# Fitting a helical minibinder to a DUF3553 domain-containing protein

A site made of aromatic rings, prolines, aliphatic side chains and exposed backbone poses a mixed chemical problem: a binder has to cover the nonpolar surface without leaving polar groups buried and unpaired. Here that site belonged to a DUF3553 domain-containing protein from the Bacteroidota/Chlorobiota group, and much of it lay in loops.

Target sequence: MSQKPIREPAQKQRRASPYRLELLPVVPAYHRRARRKKELKEGQLVYYGPMPLYYGIGEVKQVVGSYVAVDFRGTGLLGVHEDVLSEEYLIPIPPATLPLL

The starting minibinder, 81 residues long: GLSIYDIILQIFNIFVAIFIALFDDMSDSERSEAKQLLDEFRDFLSSGFDPNELSDEERSRFKDILTKMKDFLKSFLRRLQ

In silico complex, binder last:
């Protein structure tokens, strides 16, 4: 598990999310049910289940096995950054849900 | 019910919401410290402790994290007075 340092200048690259992230359900990390009936695809919007406010919404950039590179759009605390996370913690955001955020 | 992990995760997400709400009023150094504190808290949640029982060492680490968060908020709010 790695988190890359946010580069200077963070103030210019940070924006509050345009979405109401508090509406995204928290999904704890130990919630390991076999829910991988839908594979994540490049371009799909996701969030990190345990910490939706911390990471915000991201876009899947690449899927390699069970690991997914995600381009996170920032939350006001974290800037735009890419992270590699296990697919089991990523929750897809249905297109119908976005206008409601 | 809720496990100890669930309770601590809820506390983490509440602090994130608080820090986001206060972000515009923070100085650059305060923003950096806030991120560092949240990163430490996130790392604790990812450390693999038993979701229903903390060891004495884990309890001490969690208490230290909460104390730092409290002290940060006290100092920040005092500065705004």
């Amino acid at each position: 598990m790695s988190q890359k340092p946010i580069r200077e200048p963070a103030q210019k690259q940070r924006r509050a999310s345009p979405y109401r992230l508090e509406l995204l359900p928290v999904v704890p990390a130990y919630h390991r049910r076999a829910r991988r009936k839908k594979e994540l695809k490049e371009g799909q919007l996701v969030y990190y289940g345990p910490m939706p406010l911390y990471y915000g919404i991201g876009e899947v950039k690449q899927v390699v096995g069970s690991y997914v590179a995600v381009d996170f759009r920032g939350t006001g605390l974290l800037g735009v950054h890419e992270d590699v996370l296990s697919e089991e913690y990523l929750i897809p955001i249905p297109p119908a849900t976005l206008p409601l955020l | 019910g809720l496990s100890i992990y669930d309770i601590i995760l809820q506390i983490f997400n509440i602090f994130v919401a608080i820090f986001i709400a206060l972000f515009d009023d923070m100085s650059d150094s305060e923003r950096s410290e806030a991120k560092q504190l949240l990163d430490e808290f996130r790392d604790f949640l990812s450390s693999g402790f038993d979701p229903n029982e903390l060891s004495d060492e884990e309890r001490s680490r969690f208490k230290d994290i909460l104390t730092k968060m409290k002290d940060f908020l006290k100092s920040f709010l005092r500065r705004l007075q």

All structures and effects on binding described here were predicted by computation, and none was measured at the bench. Each mutant was made from the running best and compared with it. Every change was in the binder.

## 1. Val16→Trp + Ile20→Glu

This pair of changes in helix 1 was predicted to weaken binding greatly. Val16 had rested against the target's Leu53 and Tyr54, and Ile20 against its Leu77, but the mutant could not be placed reliably. A bulky indole may have crowded the first site, or a carboxylate may have been unwelcome beside leucine; the two effects were not separated.

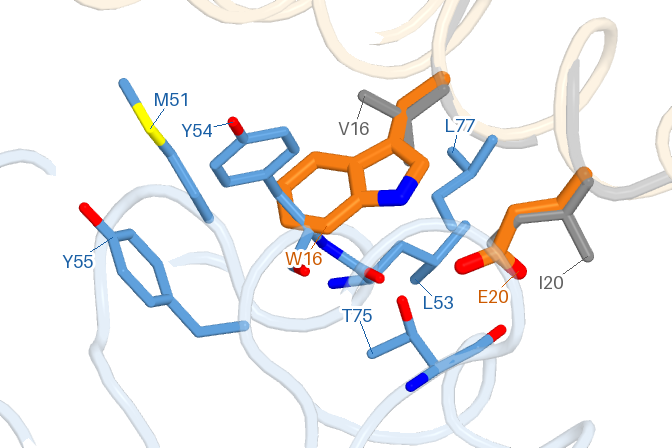
Val16→Trp + Ile20→Glu laid onto the earlier pose, with old side chains gray, new ones orange and target residues, including Leu53, Tyr54 and Leu77, blue. Here and below, any dashes link polar atoms that lie close in one sampled model; the text goes by what most predictions agree on, which may be fewer bonds.

## 2. Tyr5→Gln

Computed binding fell sharply with Tyr5→Gln. Near the start of helix 1, the tyrosine had lain against target Pro28 and Tyr30 and hydrogen-bonded to the backbone of Ala29. No dependable binding mode remained. Glutamine can form hydrogen bonds too, so the loss of the ring's flat packing surface was a likely cause.

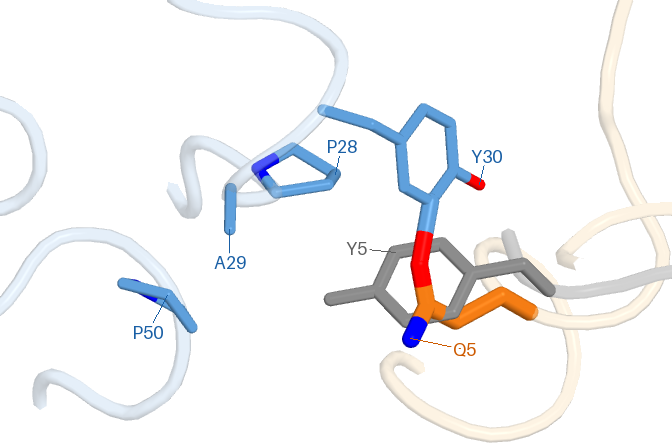
Tyr5→Gln beside target Pro28, Ala29 and Tyr30.

## 3. Asn13→Asp

Asn13→Asp brought a large predicted loss. From the middle of helix 1, the asparagine had made a hydrogen bond to the backbone of target Pro50, whereas the mutant's position was uncertain. Proline's backbone offers only a carbonyl acceptor, and aspartate, though similar in shape to asparagine, presumably lacked the donor to pair with it.

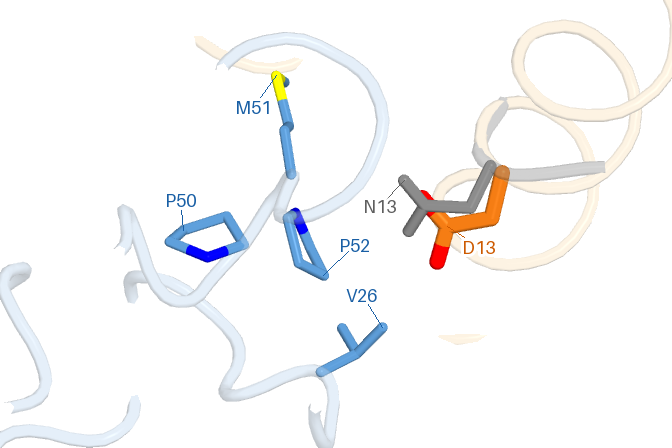
Asn13→Asp overlaid on the earlier pose, near target Pro50 and Met51.

## 4. Asn13→Phe + Ala17→Tyr

The modelled interface deteriorated badly with these two aromatics in helix 1. Ala17 had only grazed target Leu53, while Asn13 had bonded to the target backbone at Pro50. No credible complex emerged. Phenylalanine could not supply that bond, although crowding by either ring may also have contributed.

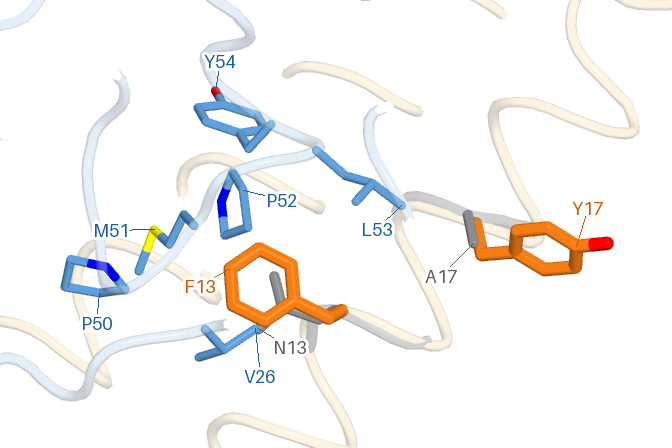
Asn13→Phe + Ala17→Tyr superimposed on the earlier pose, with target Pro50 and Leu53.

## 5. Leu9→Met

The Leu9→Met mutant was predicted to bind far more weakly. On helix 1, Leu9 had nestled among target Val26, Pro28, Pro50 and Met51; with methionine, the binder had no well-defined placement. Both side chains are nonpolar and similar in size, which suggested that leucine's branched shape mattered here.

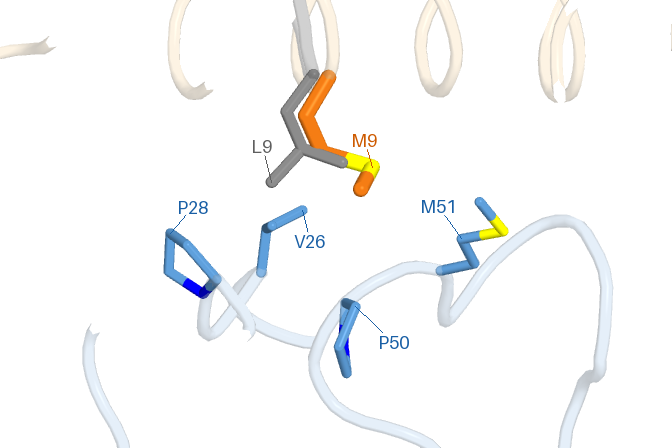
Leu9→Met among target Val26, Pro28, Pro50 and Met51.

## 6. Tyr5→Val

Tyr5→Val gave a predicted loss, though a smaller one than glutamine had. The tyrosine's contacts with the target loop from Pro28 to Tyr30 again gave way to an uncertain pose. Valine may have retained some useful nonpolar character while lacking the ring's reach and its hydroxyl.

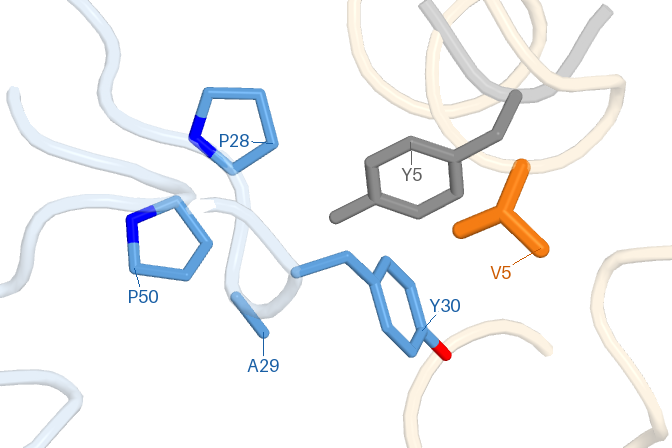
Tyr5→Val next to target Pro28, Ala29 and Tyr30.

## 7. Leu9→Glu + Phe12→Leu

Together, these helix 1 changes sent computed binding steeply down. Leu9 had occupied the nonpolar cluster around target Pro50, and Phe12 had covered target Met51 and Tyr54. The mutant's contacts could not be established. Burying a charge and shrinking an aromatic side chain were both plausible costs.

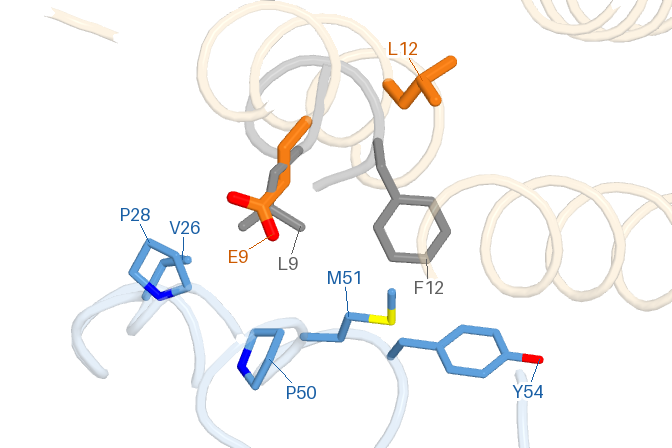
Leu9→Glu + Phe12→Leu set onto the earlier pose, facing target Pro28, Pro50, Met51 and Tyr54.

## 8. Phe12→Tyr

Phe12→Tyr was predicted to weaken binding severely. Phenylalanine had sat against target Met51 and Tyr54, and adding just a hydroxyl left no trustworthy pose. That oxygen may have had too little room, or may have been forced to shed water without finding a partner.

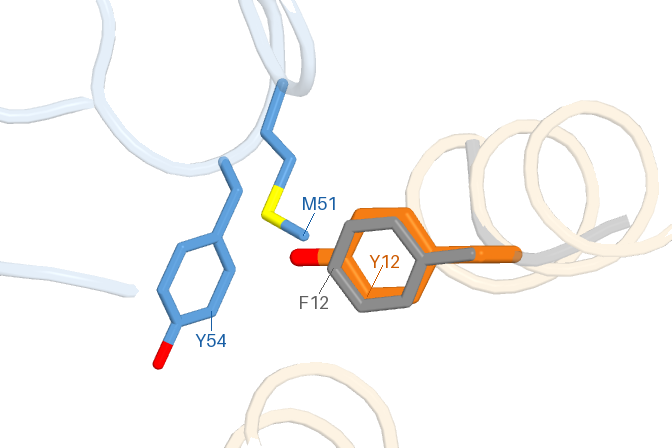
Phe12→Tyr laid onto the earlier pose, by target Met51 and Tyr54.

## 9. Asp24→Ser + Lys35→Asn

This mutant was predicted to bind more tightly and became the running best. Position 24, in helix 1, had no lasting contact with the target before or after. In helix 2, Lys35 had leaned on target Leu78, whereas Asn35 only brushed target Arg14, Tyr54 and Leu77. These contacts did not explain the gain, and neither change could be credited alone.

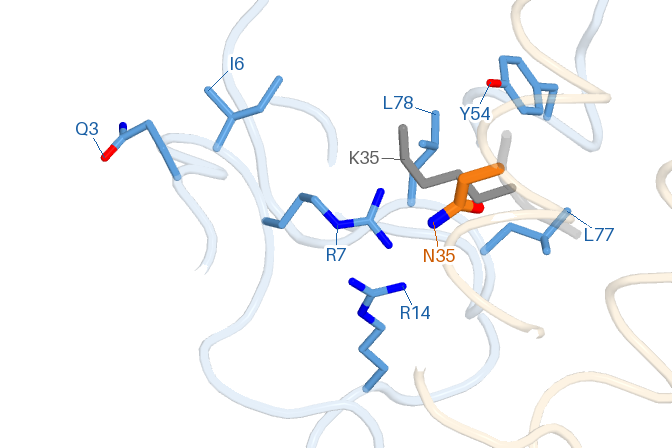
Lys35→Asn with target Arg14, Tyr54, Leu77 and Leu78.

## 10. Leu45→Asn

A large predicted loss followed Leu45→Asn. The leucine had reached from helix 2 to target Met51, which the binder's Leu9, Phe12 and Arg42 also touched. The mutant had no convincing fit, perhaps because a polar amide broke the largely nonpolar cover around that methionine.

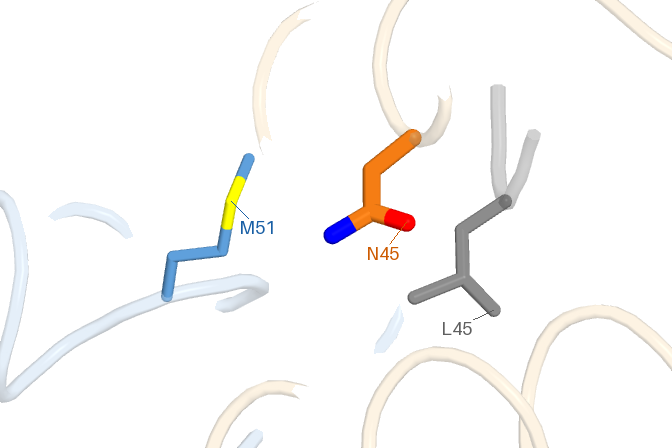
Leu45→Asn opposite target Met51.

## 11. Val16→Phe

With Val16→Phe, the modelled interface deteriorated greatly. Valine's fit against target Leu53 and Tyr54 was replaced by no reliable arrangement. Since phenylalanine is also hydrophobic, excess bulk was the likelier problem, consistent with the earlier mutant that carried tryptophan here.

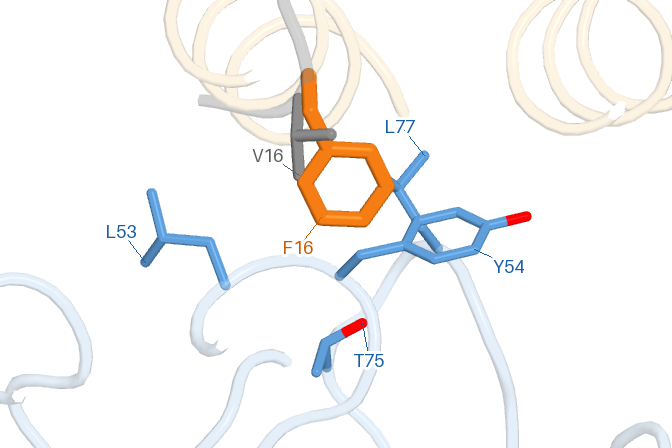
Val16→Phe overlaid on the earlier pose, near target Leu53, Tyr54 and Leu77.

## 12. Asn13→Glu + Asp39→Ser

Computed binding dropped far below the running best with this pair. Asn13 had hydrogen-bonded to the backbone of target Pro50, and Asp39, on helix 2, to target Tyr54. Where the mutant would sit was unclear. Like aspartate and phenylalanine before it, glutamate offered no side-chain donor at position 13, but a cost from Ser39 could not be excluded.

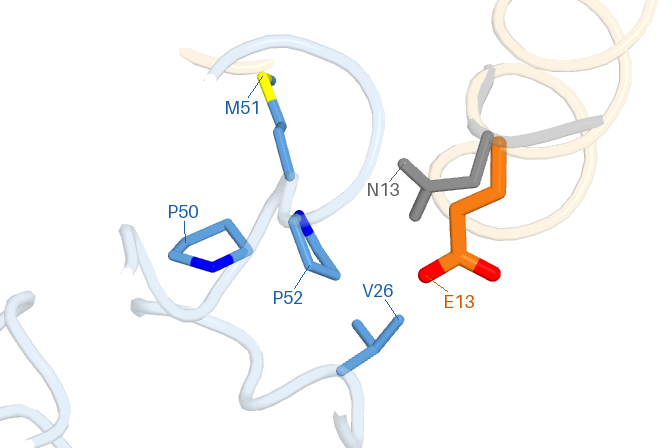
Asn13→Glu superimposed on the earlier pose, beside target Pro50 and Met51.

## 13. Arg42→Lys

Arg42→Lys was predicted to strengthen binding and was carried forward. On helix 2, arginine had contacted target Met51 and Tyr55, with a hydrogen bond to the latter. Lysine gave up that bond, stayed against both residues and also reached target Tyr54. With the charge preserved, its slimmer, flexible chain may have fitted better between the methionine and the rings.

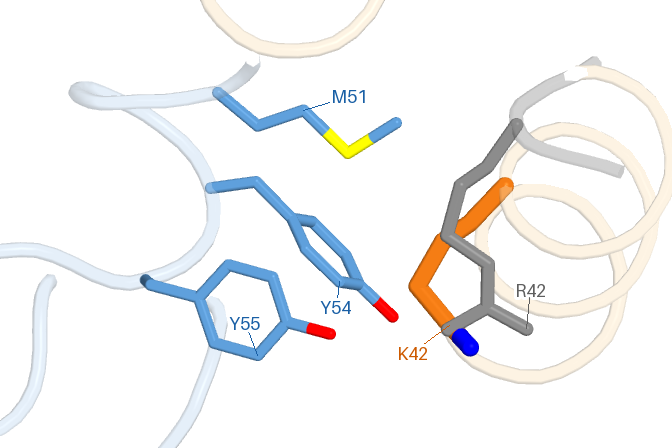
Arg42→Lys among target Met51, Tyr54 and Tyr55.

## 14. Val16→Glu

The Val16→Glu mutant was predicted to bind much more weakly. Valine had faced target Leu53 and Tyr54, while glutamate left the complex poorly defined. A charge was probably costly on this nonpolar patch. Every replacement tried here was also larger than valine, so limited space may have been a shared cause.

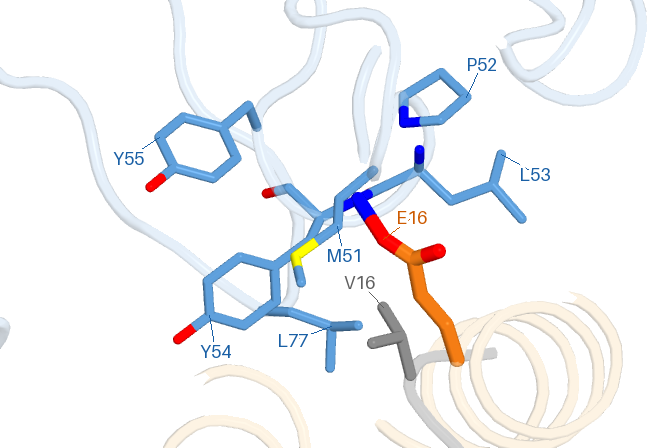
Val16→Glu facing target Leu53 and Tyr54.

## 15. Tyr5→Lys

Tyr5→Lys produced a heavy predicted loss. In the running best, tyrosine lay against target Pro28 and Tyr30, but lysine made only glancing contact with Tyr30. Taken with glutamine and valine, this suggested that the target loop favored a broad aromatic face.

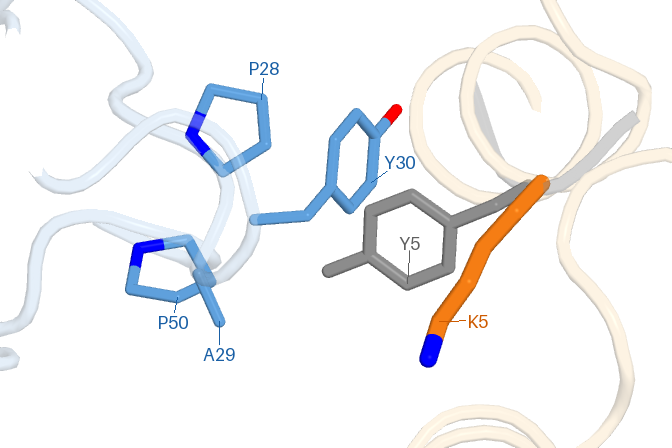
Tyr5→Lys alongside target Pro28 and Tyr30.

## 16. Ser46→Met

The modelled interface improved with Ser46→Met, which joined the running best. Serine, on helix 2, had made no persistent contact, whereas methionine reached Tyr48 on a target strand. Elsewhere, binder Tyr5 gained packing against target Ala29, binder Asp6 lost its hydrogen bond and packing with target Tyr30, and binder Lys42 no longer rested on target Tyr55. Methionine's polarizable sulfur suits aromatic rings, and the new packing plausibly outweighed those losses.

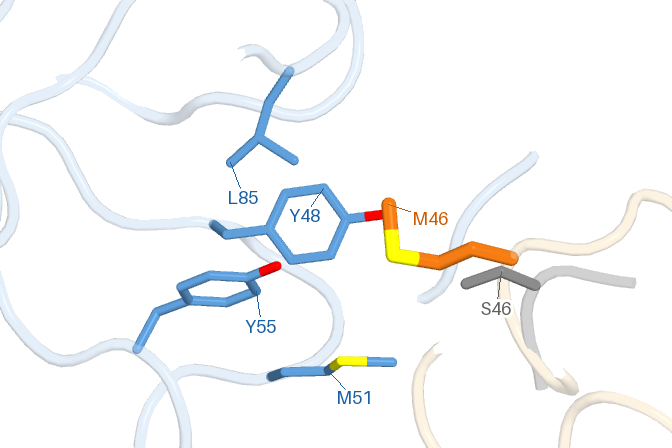
Ser46→Met with target Tyr48, Met51, Tyr55 and Leu85.

## 17. Arg31→Ser + Asn35→Phe

Computed binding went down with these helix 2 changes. Arg31 had lightly touched target Gln11, and serine kept no regular contact. Asn35 had skimmed target Arg14, Leu77 and Leu78, while phenylalanine settled against target Pro9 and Leu78. Given that added packing, the contacts offered no clear reason for the loss, and neither change was tested alone.

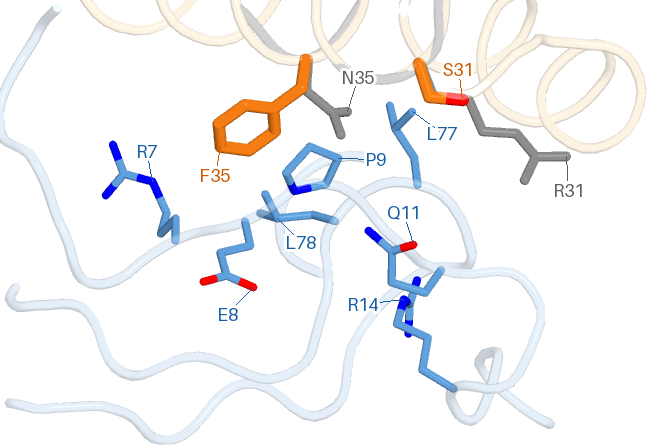
Arg31→Ser + Asn35→Phe near target Pro9, Gln11 and Leu78.

## The best design

The best design overall was mutant 16, which carried Asp24→Ser + Lys35→Asn + Arg42→Lys + Ser46→Met. It was predicted to bind far more tightly than the start, and its interface was modelled with confidence.

Final sequence: GLSIYDIILQIFNIFVAIFIALFSDMSDSERSEANQLLDEFKDFLMSGFDPNELSDEERSRFKDILTKMKDFLKSFLRRLQ

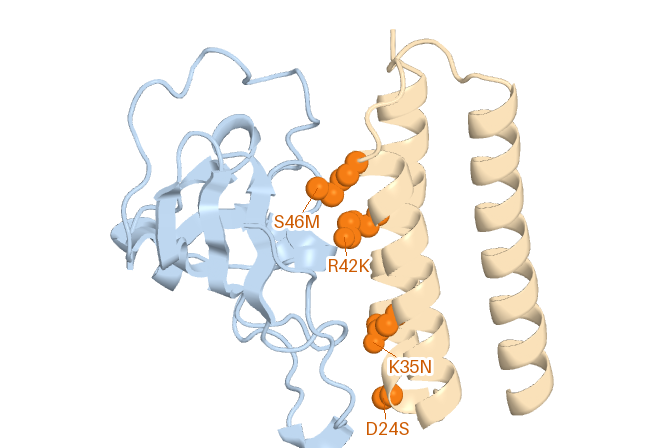
The whole final complex, with the target pale blue, the binder pale orange and side chains that differ from the start as orange spheres.

## What this target wants from a binder

On helix 1, the predictions favored a closely fitted, mostly nonpolar face. This meant an aromatic Tyr5 along the target loop from Pro28 to Tyr30, a branched Leu9 against target Pro28, Pro50 and Met51, a hydroxyl-free Phe12 over target Met51 and Tyr54, and a compact Val16 beside target Leu53 and Tyr54. Asn13 supplied a neutral donor for the target backbone at Pro50. Ile20 and Phe23 covered target Leu77, though neither was varied alone.

On helix 2, the predictions favored lysine over arginine at position 42, a nonpolar Leu45 against target Met51, and a methionine at 46 long enough to reach target Tyr48. The binder's Leu38 lay against target Tyr54 and Leu77, and its loop residue Pro51 against target Tyr30, but both went untested. Ser24 and Asn35 were supported only as a pair.

The predictions argued against removing the ring at position 5, losing the donor at 13, adding bulk or charge at 16, and putting a polar amide at 45. Chemical similarity was no safeguard on helix 1, where even Leu9→Met and Phe12→Tyr brought large predicted losses.